# Editing a helical minibinder against ribosomal protein bS20

The target was small ribosomal subunit protein bS20 from unclassified Gammaproteobacteria.

Target sequence: MANTKQAEKRNRQNEKNRQNNKWQISRMRTAIKNVRLQIAAKDYAESMNAFKIATSFIDRLESKGKIHCNTAARLKSRLNAAIKALLPVADAS

Starting binder sequence: SPEDQEALDELAREYDARVDEIEAKGLSEEEEGAAVLYASLDYMENLANELDEQEDRAAAEENQ

All structures and binding outcomes here were predicted by computer, not measured.

## The start of binder helix 2 and nearby target arginines

The first mutant, E30R/G33A, came out ahead of the starting design in the prediction. Early in binder helix 2, E30 had lacked a steady partner and G33 had only grazed target A82. Afterwards, R30 lay against target L86, and A33 against target A82 and L86. Alanine adds a small nonpolar surface and suits a helix better than glycine, but neither edit could be credited alone. This mutant became the template, meaning the best design so far, on which new edits were made and judged.

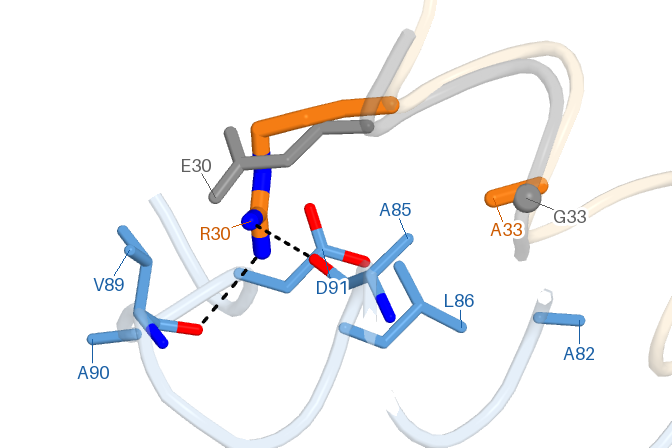
E30R/G33A near target A82, A85 and L86, with old side chains in gray, new ones in orange and target residues in blue. Dashes in these pictures mark polar contacts in a single prediction; the discussion ignores those that don't recur across predictions.

E23R left the prediction about where it was. Binder E23, on helix 1, had made no lasting contact, and the arginine put a positive charge near target R78. Any repulsion was apparently too mild to matter, and the template kept E23.

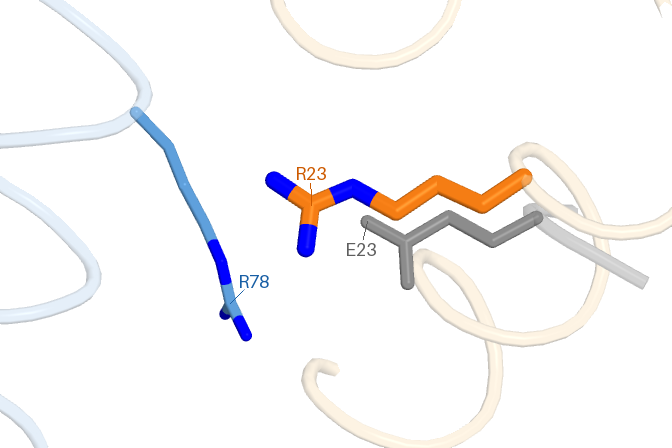
E23R beside target R78.

With A33L, the predicted effect was neutral. Binder A33 had rested on target A82 and L86, whereas leucine only brushed those residues and A85. Contacts appeared elsewhere, including a hydrogen bond from binder Y15 to target R78, but the larger side chain brought no net gain and was not kept.

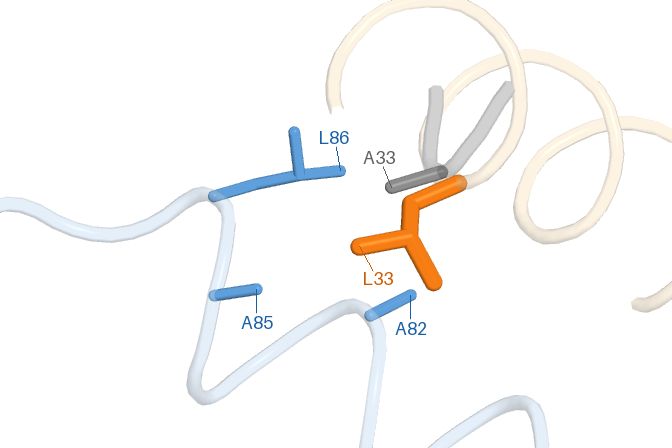
A33L with target A82, A85 and L86.

N49D made the design more likely to bind, by the model. Farther along binder helix 2, a hydrogen bond from N49 to target R29 became a salt bridge. Aspartate is nearly the same shape as asparagine, so the likely benefit was added charge attraction at an existing contact. Binder Q5 and M44 lost their packing against target K66 and L79, respectively, without cancelling the gain. D49 joined the template.

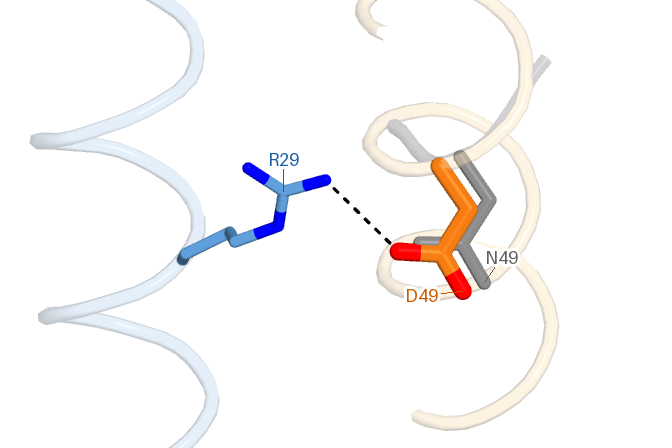
N49D opposite target R29.

## The middle of the interface and its edges

A33I fell behind the template in the prediction. On binder helix 2, position 33 traded its contact with target L86 for A82 and A85, and binder L37 came away from target I39. Since leucine had been tolerated here, size alone was an unlikely cause. Isoleucine branches right next to the backbone, which may have fitted poorly between the helices. A33 stayed.

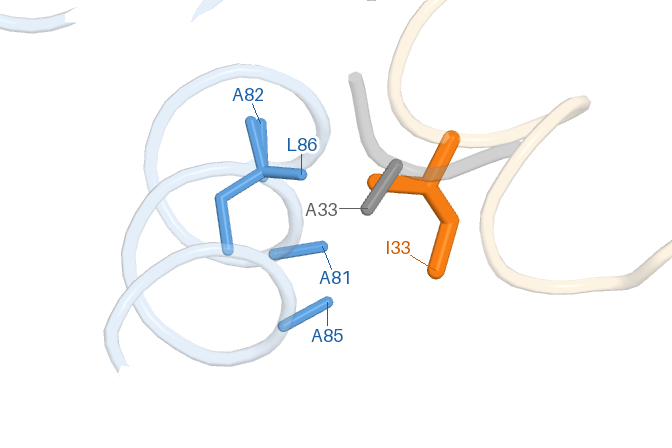
A33I among target A81, A82, A85 and L86.

The predicted effect of L37H was negative. One turn farther along helix 2, binder L37 had sat against target I39, A82 and L86. Histidine kept I39 and A82 and reached target L79, but both it and binder A33 lost target L86. A polar, rigid ring probably matched this nonpolar patch less well than leucine, and the edit was dropped.

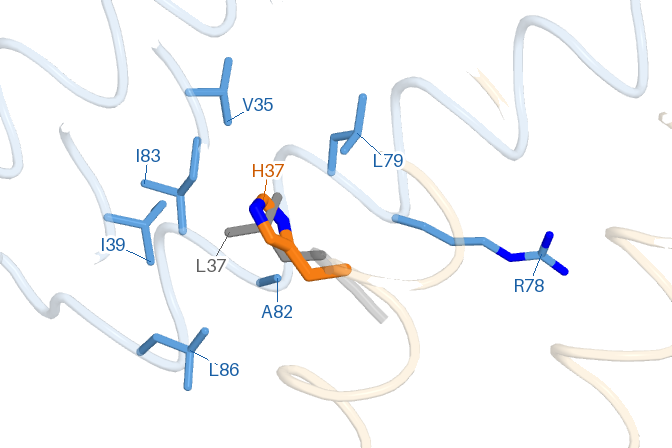
L37H facing target I39, L79, A82 and L86.

The double mutant D9S/M44R was far less likely to bind, by the model. Binder D9, on helix 1, had only skimmed target H68, while M44, in the middle of helix 2, had nestled among target M28, I32, A54, I58 and L75. The mutant could not be placed on the target with confidence, so there were no new contacts to interpret. Putting a charge into that hydrophobic pocket was the likelier cause, although the edits were not separated. Neither was kept.

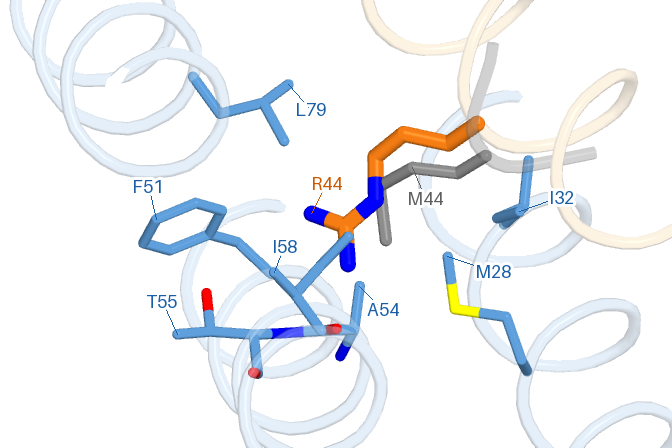
M44R with target M28, I32, A54 and I58.

L51K/A59Q came out behind in the prediction. In the later part of helix 2, binder L51 had touched target I25, L61 and K66. Lysine still reached I25 and L61, but brought its positive charge close to K66. Binder Q59 kept alanine's contact with target R18 and added a hydrogen bond to it. Farther off, binder A34 and L37 lost target L86, and L37 also lost target A82. Repulsion between the lysines was a plausible but unproven cause, and the template stayed as it was.

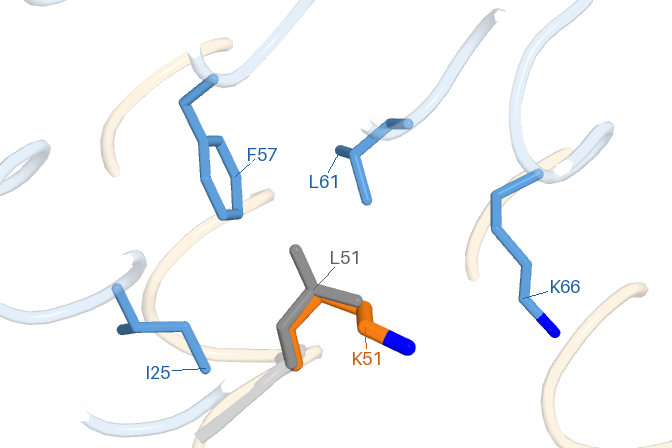
L51K near target I25, L61 and K66.

For L37W/E62L, the predicted effect was negative. Tryptophan at binder position 37 retained target I39, A82 and L86 and added V35, F51, L79 and I83, while binder A34 lost target L86. At the end of helix 2, binder E62 had been near the like charge of target E15, and its replacement only grazed target R18. The wider contacts did not explain the setback, though the bulky ring may have strained the fit. Both edits were discarded.

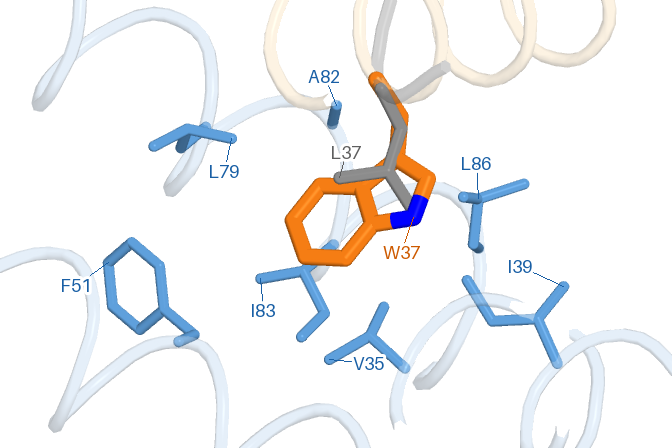
L37W surrounded by target V35, I39, F51, L79, A82, I83 and L86.

## The contacts near the binder's termini

E62A came out level with the template in the prediction. Alanine removed the binder's negative charge near target E15 and left only a light touch on target R18. That apparent repulsion had presumably cost little, and E62 was retained.

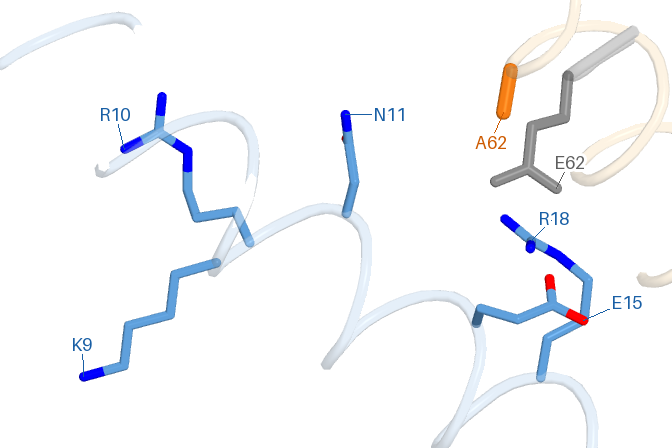
E62A near target E15 and R18.

R30A/E62Q was about as likely to bind as the template, by the model. Binder R30 by now only skimmed target A85 and L86, and alanine still brushed L86. Binder Q62 replaced the proximity to target E15 with a hydrogen bond to target N11. The result hinted that G33A had mattered more than E30R in the first mutant, though it was not a clean test. Neither new edit was adopted.

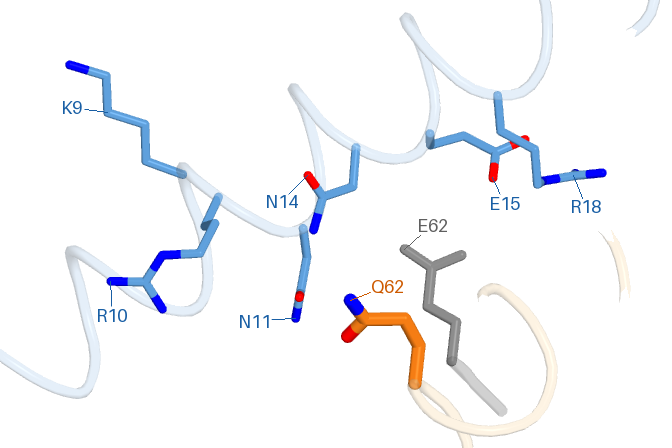
E62Q with target N11, N14, E15 and R18.

D9Q made no real difference to the prediction. On binder helix 1, the faint contact between D9 and target H68 disappeared. Binder Q5 also lost its hydrogen bond to the backbone of target K66, and binder L37 lost target A82. The template kept D9, but this tolerance strengthened the suspicion that M44R had caused the earlier collapse.

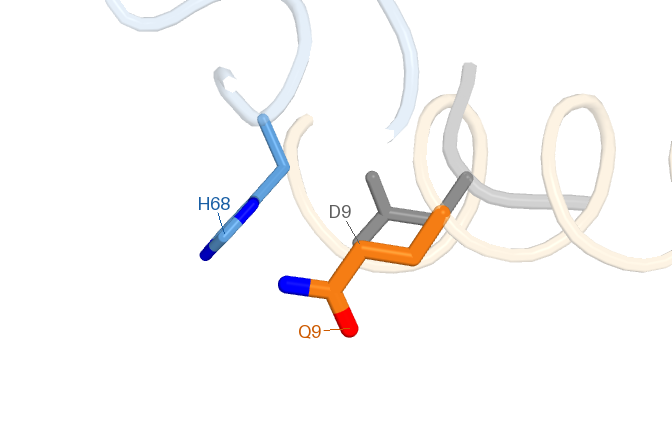
D9Q beside target H68.

## The face around target R36 and its flanks

Y38D came out ahead in the prediction. The tyrosine on binder helix 2 had made only glancing contact with target I39, while aspartate formed a salt bridge with target R36. The edit seemed to exchange an underused aromatic ring for a complementary charge at the rim of the hydrophobic patch. D38 was carried into the template.

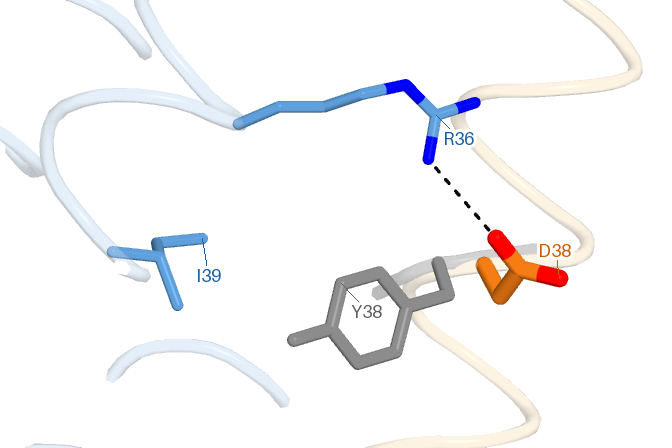
Y38D next to target R36 and I39.

M44N had a strongly negative predicted effect. Of the target pocket around binder M44, asparagine retained only M28, giving up I32, A54, I58 and L75 and touching R29 instead. The binder shifted, with its Y15 and D16 leaving target R78 and its Y15, V19 and D20 engaging target R74. This single edit suggested that a short polar side chain could not replace methionine as an anchor. M44 stayed.

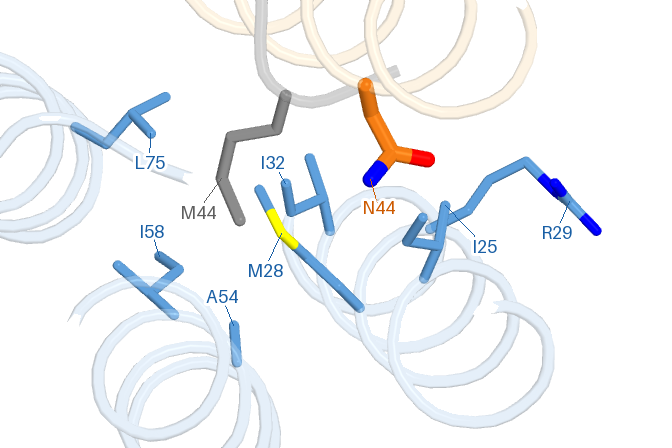
M44N with target M28, R29, I32, A54, I58 and L75.

The prediction for Y15F/D42M was essentially unchanged. On binder helix 1, phenylalanine kept tyrosine's contact with target L75 but lost R78. On helix 2, methionine gave up the salt bridge from binder D42 to target R36 and scarcely reached that residue. Binder D16 lost its bridge to target R78, while helix 1 picked up contacts with target T71 and R74. Those gains, or the nearby binder D38, may have compensated. The pair was not taken forward.

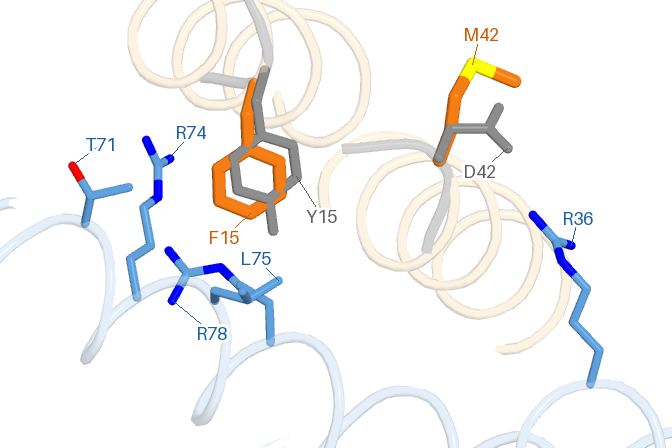
Y15F/D42M with target R36, T71, R74, L75 and R78.

By the model, L37R was less likely to bind. Arginine at binder position 37 still lay against target I39 and A82 but lost L86, as did binder R30 and A33. As with histidine, a polar replacement appeared to loosen this end of helix 2 from the target. The template retained leucine.

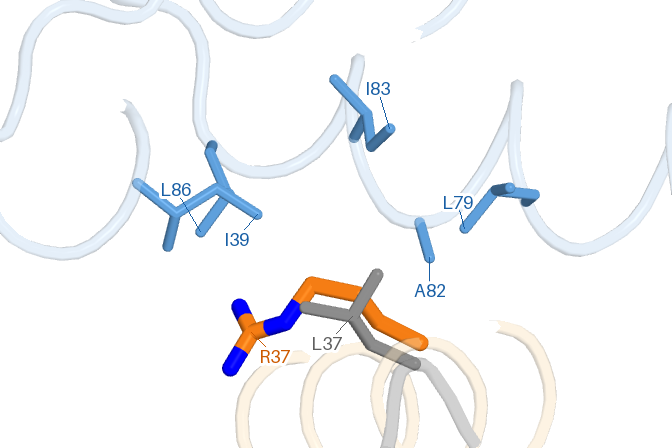
L37R facing target I39, A82 and L86.

L41N finished far behind in the prediction. Binder L41, between L37 and M44 on the same face of helix 2, had contacted target I32, V35, R36 and L79. Asparagine lost V35 and L79, binder A33 lost target L86, and helix 1 again exchanged contacts with target R78 for ones with R74. The resemblance to M44N suggested that this nonpolar core positioned both binder helices. The edit was rejected.

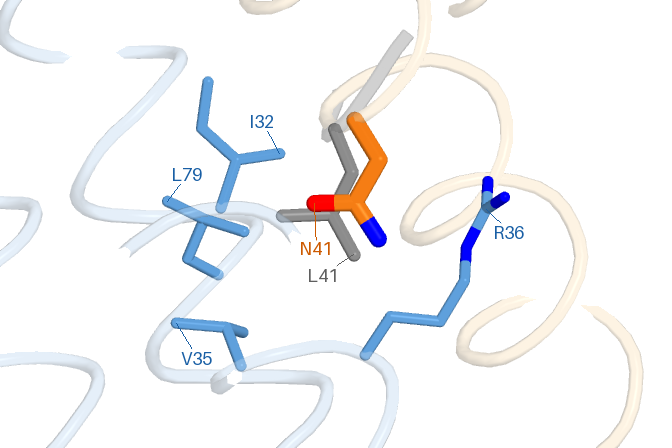
L41N among target I32, V35, R36 and L79.

E62D had no appreciable predicted effect. In the current template, binder E62 at the end of helix 2 touched target N14 and formed a salt bridge with target R18. The shorter aspartate kept the bridge and lost the N14 contact, which seemed dispensable. The template was left unchanged.

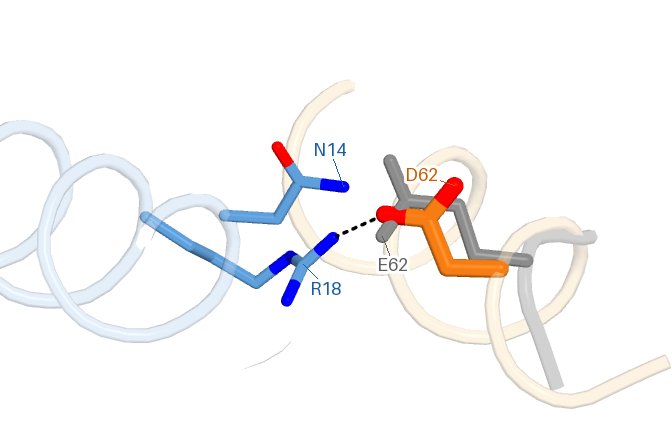
E62D beside target N14 and R18.

## The interface as a whole

The best design carried E30R/G33A/Y38D/N49D. It came out far ahead of the starting binder in the prediction, with a confidently modelled interface.

Final binder sequence: SPEDQEALDELAREYDARVDEIEAKGLSEREEAAAVLDASLDYMENLADELDEQEDRAAAEENQ

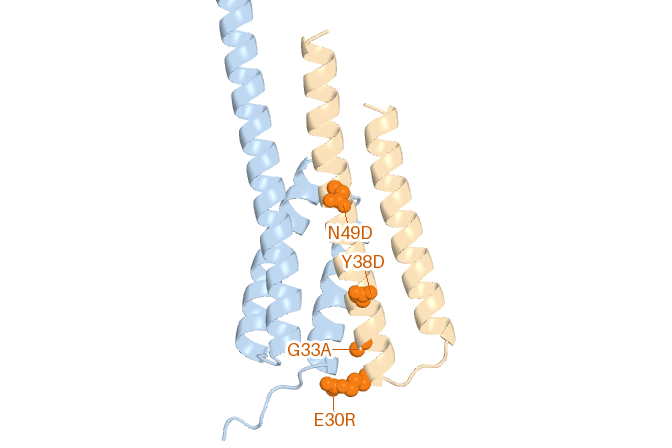
The whole final complex, with the target in pale blue, the binder in pale orange and side chains that differ from the start as orange spheres.

The predictions favored a nonpolar stripe along binder helix 2: M44 in the pocket of target M28, I32, A54, I58 and L75, L41 against target I32, V35 and L79, and L37 against target I39, A82 and L86. Alanine sufficed at binder position 33, where leucine added nothing. Beside that stripe, they favored acids facing target arginines, with binder D38 paired to R36 and binder D49 to R29. Binder positions 9, 23, 30 and 62 tolerated changes, as did 15 and 42 when edited together.

Above all, the predictions argued against polar side chains at binder positions 41 and 44. They also disfavored histidine or arginine at 37 and isoleucine at 33. Tryptophan at 37 and lysine at 51 looked worth avoiding too, though each was seen only in a double mutant.